Side-chain recognition of a Synechococcus DUF2555 protein by an antibody Fv

The target, a DUF2555 domain-containing protein from an unclassified Synechococcus: MTDSPSITPELIAAQTEASMQDLGRRLDEDDYPSPFAALNDWHLLRAVAIHRPELARPYVHLVDQEPFDED

The starting Fv: VH: QVQLVQSGAEVKKPGASVKLSCKASGFPFILNDMSWVRQAPGQGLEWMGEILLRVGFTNYAQKFQGRVTITADTSTSTAYMELSSLRSEDTAVYYCARFNLLPRRLLKALGLDPGNSWGQGTLVTVSS VL: DIQMTQSPSSLSASVGDKVTITCHASQGISKYLAWYQQKPGKAPKPLIYAASRLQSGVPSRFSGGGSGADYTLTISSLQPEDFATYYCQQLSLTPTTFGQGTKVEIK

Modelled complex:
């Protein structure tokens, strides 16, 4: 519960088109050893979308994956 | 059951600060995000900011940047919002809220409730 | 920021009427949309999350729909307790934003 990395201004500023592309791939493929790791990446995507929106724009769709349409 | 219980009403003078609390129960606090939303009399709802509890990150609406501070105490499952340099136009009901911004797949994998929840609101009156 | 525009701003209706409220987002929000009911002096009460999913304890006469940028809240048969103000909220991007509200009044 307390083992997540902090999201800092330095981490957000360190993101690049390449790192975001890999982030997007990991989220899209569910390439994680646990849901807590996916949660950390989800939070990073949200933080980048807030502070560096042009960098996150290609990946905003990942926050809206629609399993809600299937009961 | 999910409950968000807020601190009581405040009366403040212009220039003062106010710090409101929101005690959460009925869900895994640290796995959630907490928001603060205000509503001036006769007006709509205005998001002020959030804290992402798992990672300790805060986001503030630009309008409130520099005046708002959102914190939390995970040992008491309590979120706080402090607003400084109060003006008469800050008179409003202030709500804490839990909004689920994660996709349903991740909510299910983490065992999180997909619904949204609100505190009862705290009236802050700023008058000379 | 994503602007949310509700229509209509107010309406008058009778018990038993079907009521439809629309919410338009300034860009697609991928069904990250919630609906709330608010009565004077009370916190907003969640009705719908994820555009179409009923919050626990909400009567089945409430339904939500839509996709992309355009969403609806429908009350199939209005009851006396449904006279209130209704808000939509987008949860796709921070800052989360709300519609300006729709007041449903007794005719």
């Amino acid at each position: 519960m307390t083992d997540s990395p902090s999201i800092t201004p330095e981490l957000i500023a360190a993101q690049t088109e390449a790192s975001m592309q890999d982030l997007g791939r990991r989220l899209d493929e569910d390439d994680y050893p646990s849901p807590f790791a996916a949660l950390n990446d989800w939070h990073l995507l949200r933080a980048v979308a807030i502070h560096r929106p042009e960098l996150a724009r290609p990946y905003v769709h990942l926050v809206d994956q629609e399993p809600f349409d299937e009961d | 059951q999910v409950q968000l219980v807020q601190s009581g009403a405040e009366v403040k003078k212009p220039g003062a600060s106010v710090k409101l609390s929101c005690k959460a129960s009925g869900f895994p606090f640290i796995l959630n995000d907490m928001s603060w939303v205000r509503q001036a009399p006769g007006q709509g709802l205005e998001w002020m900011g959030e804290i992402l509890l798992r990672v300790g990150f805060t986001n503030y609406a630009q309008k409130f940047q520099g005046r708002v501070t959102i914190t939390a105490d995970t040992s008491t499952s309590t979120a706080y919002m402090e607003l400084s340099s109060l003006r008469s136009e800050d008179t409003a009901v202030y709500y804490c809220a839990r909004f689920n911004l994660l996709p349903r797949r991740l909510l299910k994998a983490l065992g999180l409730d997909p619904g949204n929840s609100w505190g009862q609101g705290t009236l802050v009156t700023v008058s000379s | 920021d994503i602007q949310m525009t509700q229509s209509p701003s107010s309406l008058s209706a009778s018990v038993g009427d079907k009521v439809t409220i629309t919410c338009h987002a300034s860009q697609g929000i991928s069904k990250y949309l919630a609906w709330y009911q608010q009565k004077p002096g009370k916190a907003p009460k969640p009705l719908i999350y994820a555009a179409s999913r009923l919050q626990s304890g909400v009567p089945s006469r409430f339904s939500g729909g839509g996709s992309g940028a355009d969403y609806t809240l429908t009350i199939s048969s209005l009851q006396p307790e449904d006279f209130a103000t209704y808000y939509c909220q987008q949860l796709s991007l921070t800052p989360t934003t709300f519609g300006q509200g729709t007041k449903v009044e007794i005719k």

The site combines a helical surface with loops near both ends of the target sequence. Binder residues carry H: for the heavy chain or L: for the light chain, and target residues have no prefix. Numbering is sequential along each chain and follows no antibody scheme. All structures and outcomes are computed, and none has been confirmed by experiment. Each variant is built on and compared with the baseline, the best design up to that point.

1. The first substitution is H:arginine 104 to proline, in CDR-H3. The starting Fv has no reliably modelled pose, so the arginine's partners are unknown. Predicted binding is essentially unchanged, and the baseline stays. The variant's placement is also uncertain, leaving no contacts to interpret.

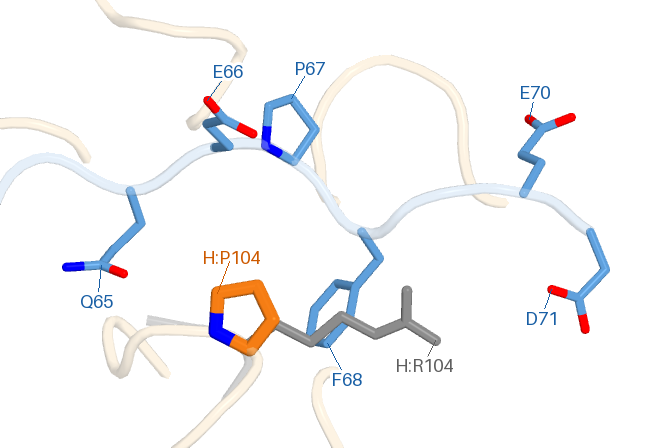
H:Arg104 to proline, with the old side chain in gray, the new one in orange and target residues, including Pro67 and Phe68, in blue. Here and below, any dashes link polar atoms that lie close in one sampled model; a bond that most other predictions lack is treated as absent in the text.

2. H:leucine 101 to arginine is paired with L:serine 30 to threonine, both at positions without established contacts. The modelled association is stronger than in the baseline, and both substitutions carry forward. A defined pose emerges, with L:Thr30 against Asp64 and H:Arg101 against Arg46. Neighboring positive charges normally repel, although arginines can stack. Either substitution could account for the gain.

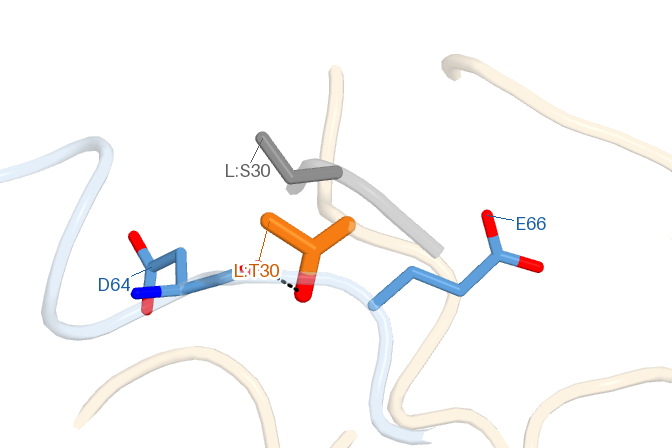
L:Ser30 to threonine, beside Asp64 and Glu66.

3. H:arginine 101 to leucine accompanies H:leucine 106 to methionine. The arginine adjoins Arg46, while the leucine touches Ala38, Leu39 and Trp42. The binder shows a predicted loss in affinity, and the baseline stands. The pose becomes uncertain again, consistent with a role for H:Arg101, though the methionine may also contribute.

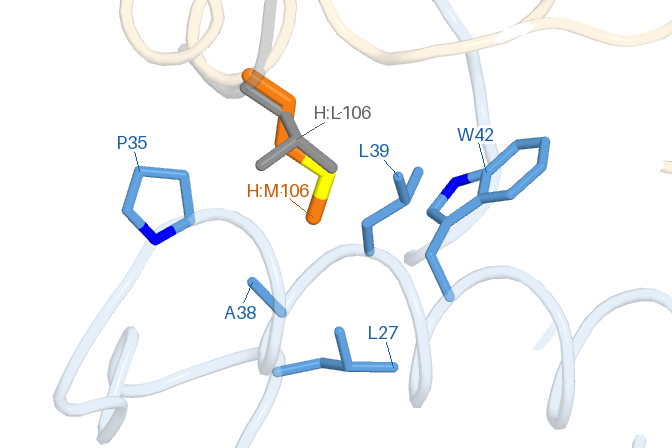
H:Leu106 to methionine, near Ala38, Leu39 and Trp42.

4. H:arginine 54 to phenylalanine alters a CDR-H2 residue that contacts Phe36, Leu39 and His43 and hydrogen bonds to Asn40. Predicted binding improves, and this variant becomes the baseline. The ring rests against Phe36, Leu39 and Asn40. Covering this largely nonpolar patch with an uncharged aromatic group probably outweighs the lost hydrogen bond.

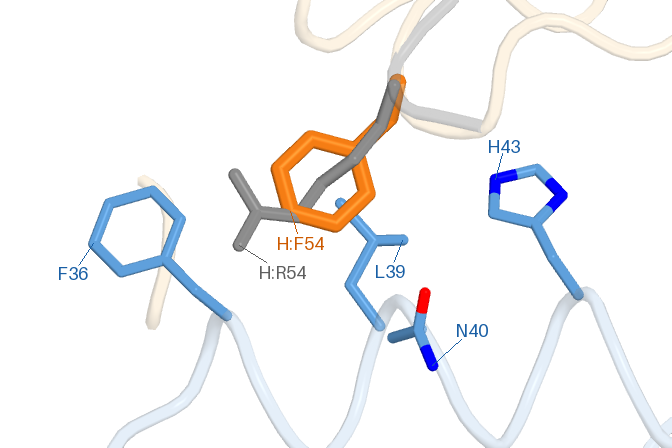
H:Arg54 to phenylalanine, among Phe36, Leu39, Asn40 and His43.

5. H:leucine 110 to isoleucine changes a CDR-H3 contact with Pro35, Phe36 and Leu39. The computed association is far weaker, so leucine stays. Isoleucine reaches the same three residues, and the contacts alone do not explain the loss. Its branch lies closer to the backbone, which may spoil the fit or disturb the loop.

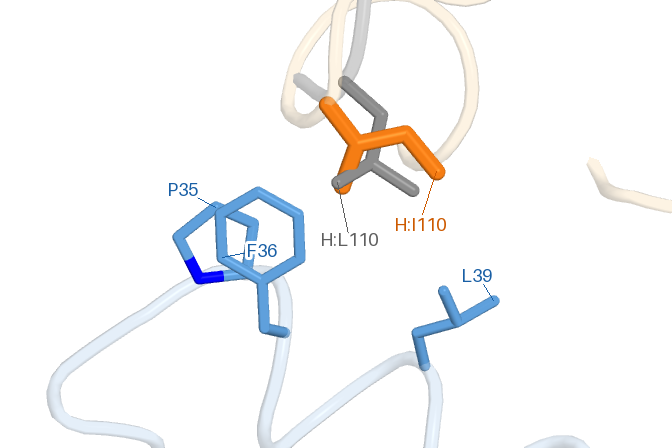
H:Leu110 to isoleucine, facing Pro35, Phe36 and Leu39.

6. H:phenylalanine 54 to tyrosine adds a hydroxyl to the ring lying against Phe36, Leu39 and Asn40. The binder is expected to lose affinity, and phenylalanine is retained. Tyrosine keeps those neighbors but gains no hydrogen bond to the target. Its hydroxyl may shed water without compensation, which fits the earlier preference for phenylalanine over arginine.

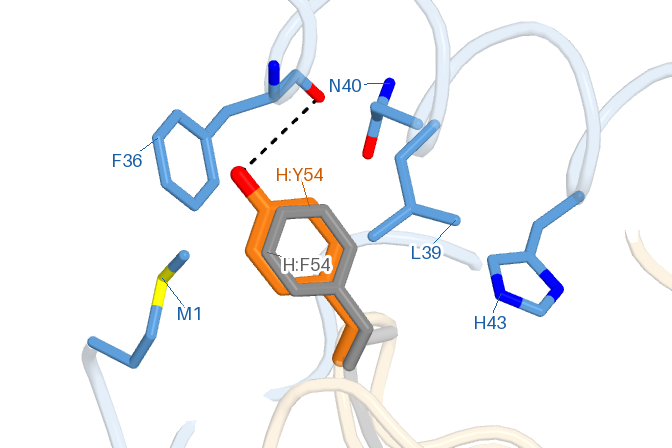
H:Phe54 to tyrosine, with Phe36, Leu39, Asn40 and His43.

7. H:aspartate 33 to glycine is combined with L:lysine 31 to phenylalanine. The aspartate grazes His43, and the lysine contacts Pro67. Predicted binding is severely impaired, and neither substitution is kept. Glycine has no persistent partner, while phenylalanine meets Gln65 and Pro67. Hydrogen bonds appear elsewhere, to Ser4, Val63 and Gln65, but Arg46 loses its salt bridge with H:Glu50 and its hydrogen bond with L:Thr94. That disruption may be the larger effect, though it cannot be assigned to either substitution.

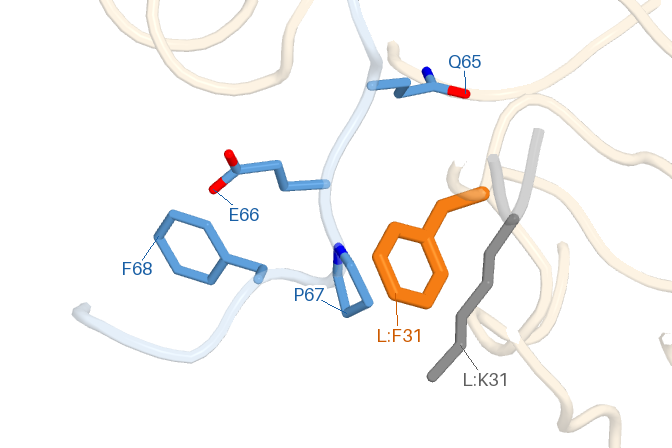
L:Lys31 to phenylalanine, alongside Gln65, Glu66, Pro67 and Phe68.

8. H:leucine 31 to isoleucine reshapes a CDR-H1 side chain that touches Phe36. The modelled association is much weaker, leaving the baseline in place. Isoleucine reaches Leu39 as well as Phe36, but the backbone hydrogen bond between H:Val55 and Ile7 disappears. The altered branching may shift the neighboring CDR-H2 loop at a cost that the added contact cannot repay.

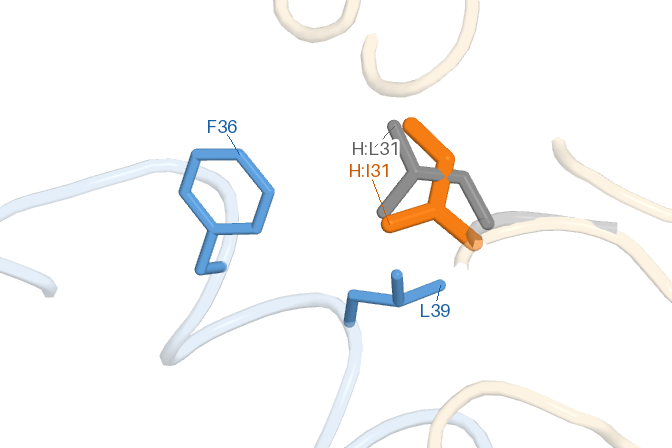
H:Leu31 to isoleucine, next to Phe36 and Leu39.

9. H:leucine 106 to methionine is now paired with L:arginine 53 to histidine. Here the leucine contacts Ala38 and Trp42, and the arginine brushes Phe68 and Asp69. A large loss in affinity is predicted, and both are set aside. Methionine adds Leu39 to its neighbors and histidine lies against Phe68, so the contacts offer no clear explanation. Both variants containing this methionine fare worse, but neither tests it alone.

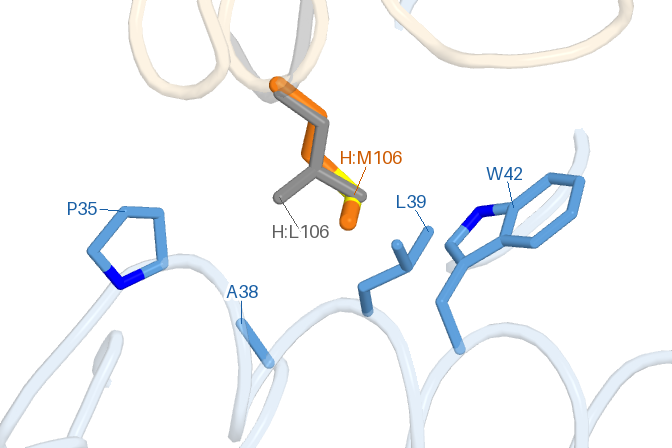
H:Leu106 to methionine, with Pro35, Ala38, Leu39 and Trp42.

10. H:leucine 52 to methionine lengthens a CDR-H2 side chain that rests on His43. Computed binding improves, and methionine joins the baseline. It spans His43 and Arg46, while H:Asp33 gains a hydrogen bond to the former and a salt bridge to the latter. H:Phe57 also reaches Ala47. The flexible, unbranched chain plausibly lets the surrounding groups settle closer to the helix.

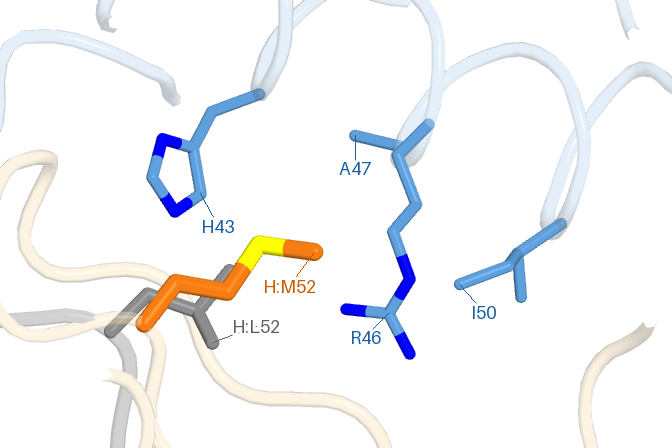
H:Leu52 to methionine, near His43, Arg46, Ala47 and Ile50.

11. H:arginine 104 to proline is combined with L:tyrosine 32 to arginine. The old arginine contacts Phe68 and hydrogen bonds to its backbone, and the tyrosine does likewise with Gln65. The predicted association is stronger, and both substitutions carry forward. Proline lies against Pro67 and Phe68, while L:Arg32 preserves the bond to the Gln65 backbone and touches Pro67. Proline may stiffen CDR-H3, and arginine may suit this acidic tail. Proline alone made little difference in the poorly defined starting complex, so the gain could reflect the new context, the arginine or both.

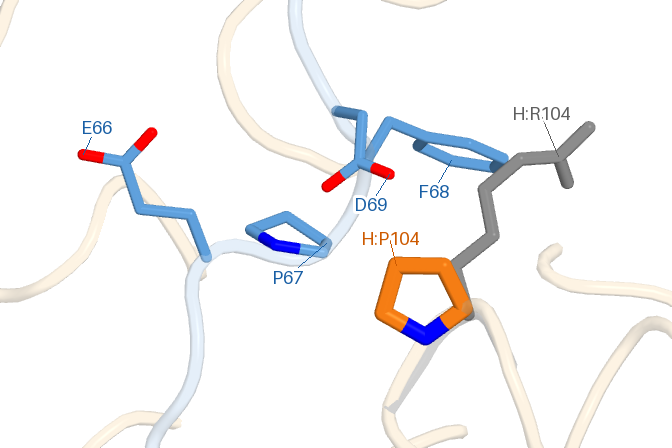
H:Arg104 to proline, beside Glu66, Pro67, Phe68 and Asp69.

12. H:aspartate 33 to glutamate accompanies L:threonine 30 to phenylalanine. The aspartate bonds with His43 and Arg46, while the threonine hydrogen bonds to Asp64 and touches Glu66. Expected affinity falls sharply, and the baseline holds. Glutamate keeps both polar interactions, but phenylalanine merely touches Asp64, and H:Phe57 loses Pro9. Replacing a hydroxyl with a nonpolar ring beside carboxylates is a plausible cause, although the longer glutamate could also introduce strain.

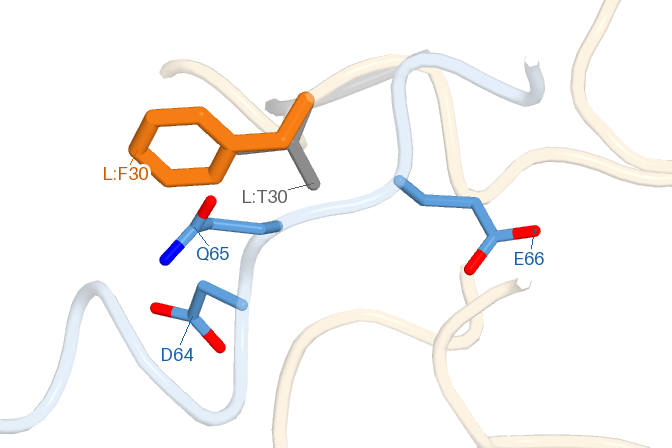
L:Thr30 to phenylalanine, facing Asp64, Gln65 and Glu66.

13. H:aspartate 33 to alanine is joined by H:arginine 101 to lysine. The aspartate engages His43 and Arg46, and the arginine lies against Trp42 and Arg46. Predicted binding is impaired, and neither is adopted. Lysine keeps the same neighbors and the same proximity of positive charges, whereas alanine makes no lasting contact. H:Met52 loses Arg46, and H:Phe57 loses Thr8 and Pro9. Removing the carboxylate is a likely contributor, but its effect is not isolated.

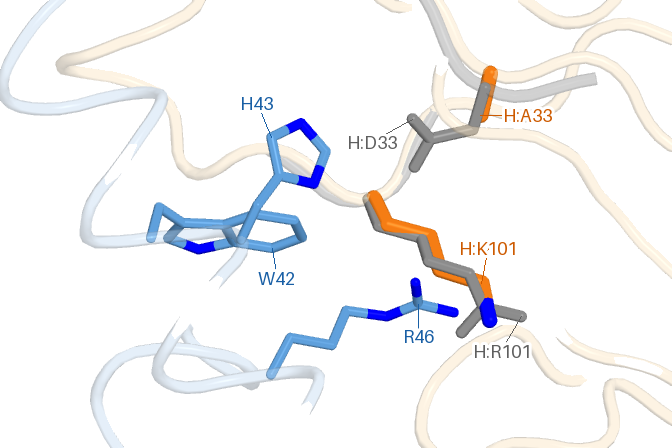
H:Arg101 to lysine and H:Asp33 to alanine, around Trp42, His43 and Arg46.

14. H:glycine 56 to asparagine introduces a side chain at a position that only skims Pro5 and Ile7. The modelled association is about as strong as before, and the baseline keeps glycine. Asparagine remains similarly peripheral. H:Phe54 gains Pro5, while H:Val55 loses its backbone bond to Ser6 and H:Phe57 loses Thr8 and Pro9. The target's N-terminal segment may be able to rearrange at little net cost.

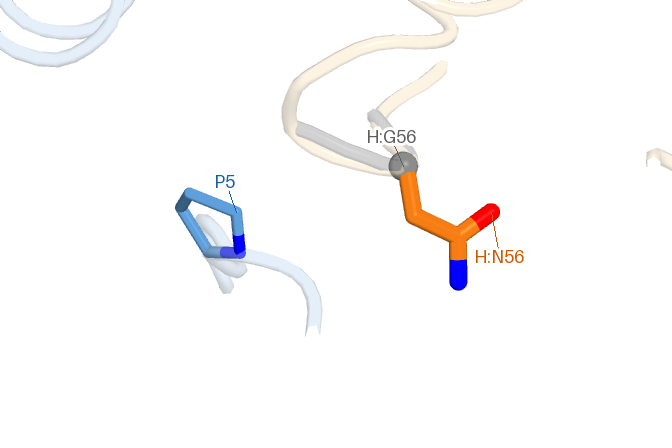
H:Gly56 to asparagine, near Pro5.

15. H:valine 55 to glutamine replaces a residue that contacts Ile7, Asn40 and His43 and forms backbone hydrogen bonds with Ser6 and Ile7. The binder shows a computed loss in affinity, so valine remains. Glutamine hydrogen bonds to Asn40 and His43 but gives up the backbone bond to Ile7. Arg46 loses its salt bridge with H:Asp33 and its contact with H:Met52, and H:Phe57 loses Thr8. The longer side chain seems to win its own bonds at its neighbors' expense.

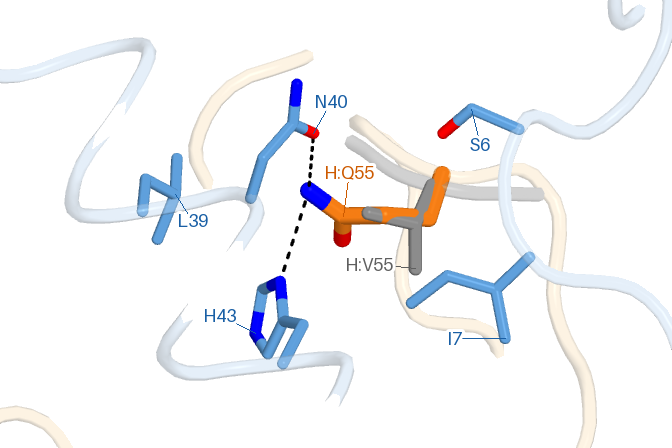
H:Val55 to glutamine, among Ser6, Ile7, Leu39, Asn40 and His43.

16. H:proline 103 to tyrosine is paired with H:leucine 110 to asparagine. The proline touches Trp42, and the leucine covers Pro35, Phe36 and Leu39. Predicted binding is greatly impaired, and both are discarded. The complex no longer has a dependable pose. Losing proline's constraint or placing an amide on a nonpolar patch could each be responsible, and the isoleucine variant already suggests that H:110 is sensitive.

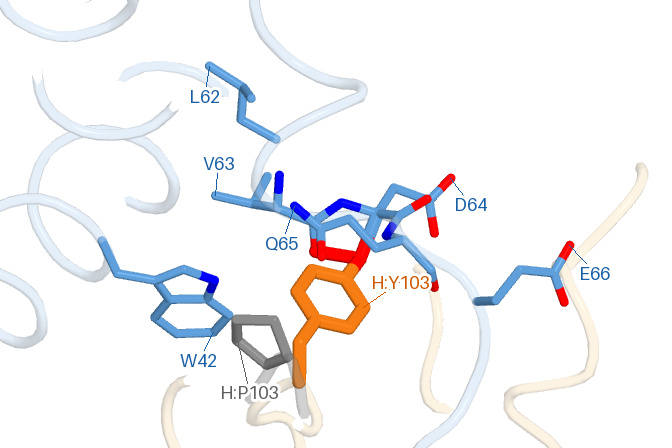
H:Pro103 to tyrosine, with Trp42 and the segment from Leu62 to Glu66.

The best design is variant 11, which carries H:Met52, H:Phe54, H:Arg101, H:Pro104, L:Thr30 and L:Arg32. It has a confidently modelled interface and is predicted to bind far better than the starting Fv.

Its sequence: VH: QVQLVQSGAEVKKPGASVKLSCKASGFPFILNDMSWVRQAPGQGLEWMGEIMLFVGFTNYAQKFQGRVTITADTSTSTAYMELSSLRSEDTAVYYCARFNRLPPRLLKALGLDPGNSWGQGTLVTVSS VL: DIQMTQSPSSLSASVGDKVTITCHASQGITKRLAWYQQKPGKAPKPLIYAASRLQSGVPSRFSGGGSGADYTLTISSLQPEDFATYYCQQLSLTPTTFGQGTKVEIK

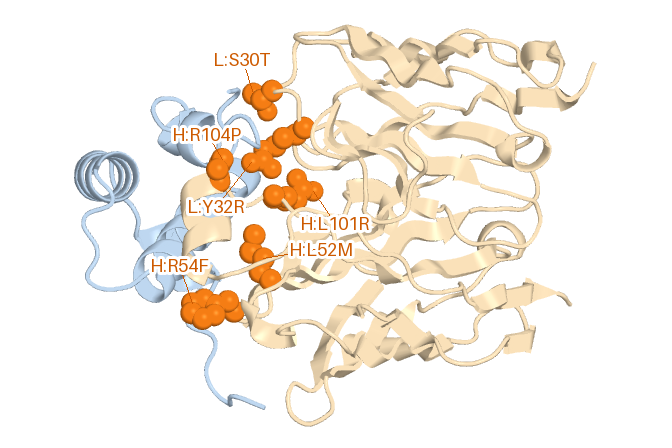
The final complex, with the target in pale blue, the binder in pale orange and side chains that differ from the start as orange spheres.

The predictions favor closely fitted nonpolar groups over Pro35, Phe36, Leu39 and Trp42: phenylalanine at H:54, leucines at H:31 and H:110 and, less certainly, H:Leu106 and H:Pro103. Around His43 and Arg46, they favor flexible H:Met52 within a polar network of H:Asp33, H:Glu50 and L:Thr94. H:Arg101 appears useful despite the nearby positive charge, though it is never tested alone. Compact H:Val55 pairs with the backbone of Ser6 and Ile7, while H:Phe57 bridges the N-terminal segment and Ala47.

Along the acidic tail, the modelled preference is for hydrogen bond donors at L:Thr30 and L:Arg32, with H:Pro104 against Pro67 and Phe68, although this evidence comes from paired substitutions. The predictions argue against isoleucine at H:31 or H:110, polar groups at H:54, and new contacts gained at the expense of the bonds to Arg46 or the Ile7 backbone.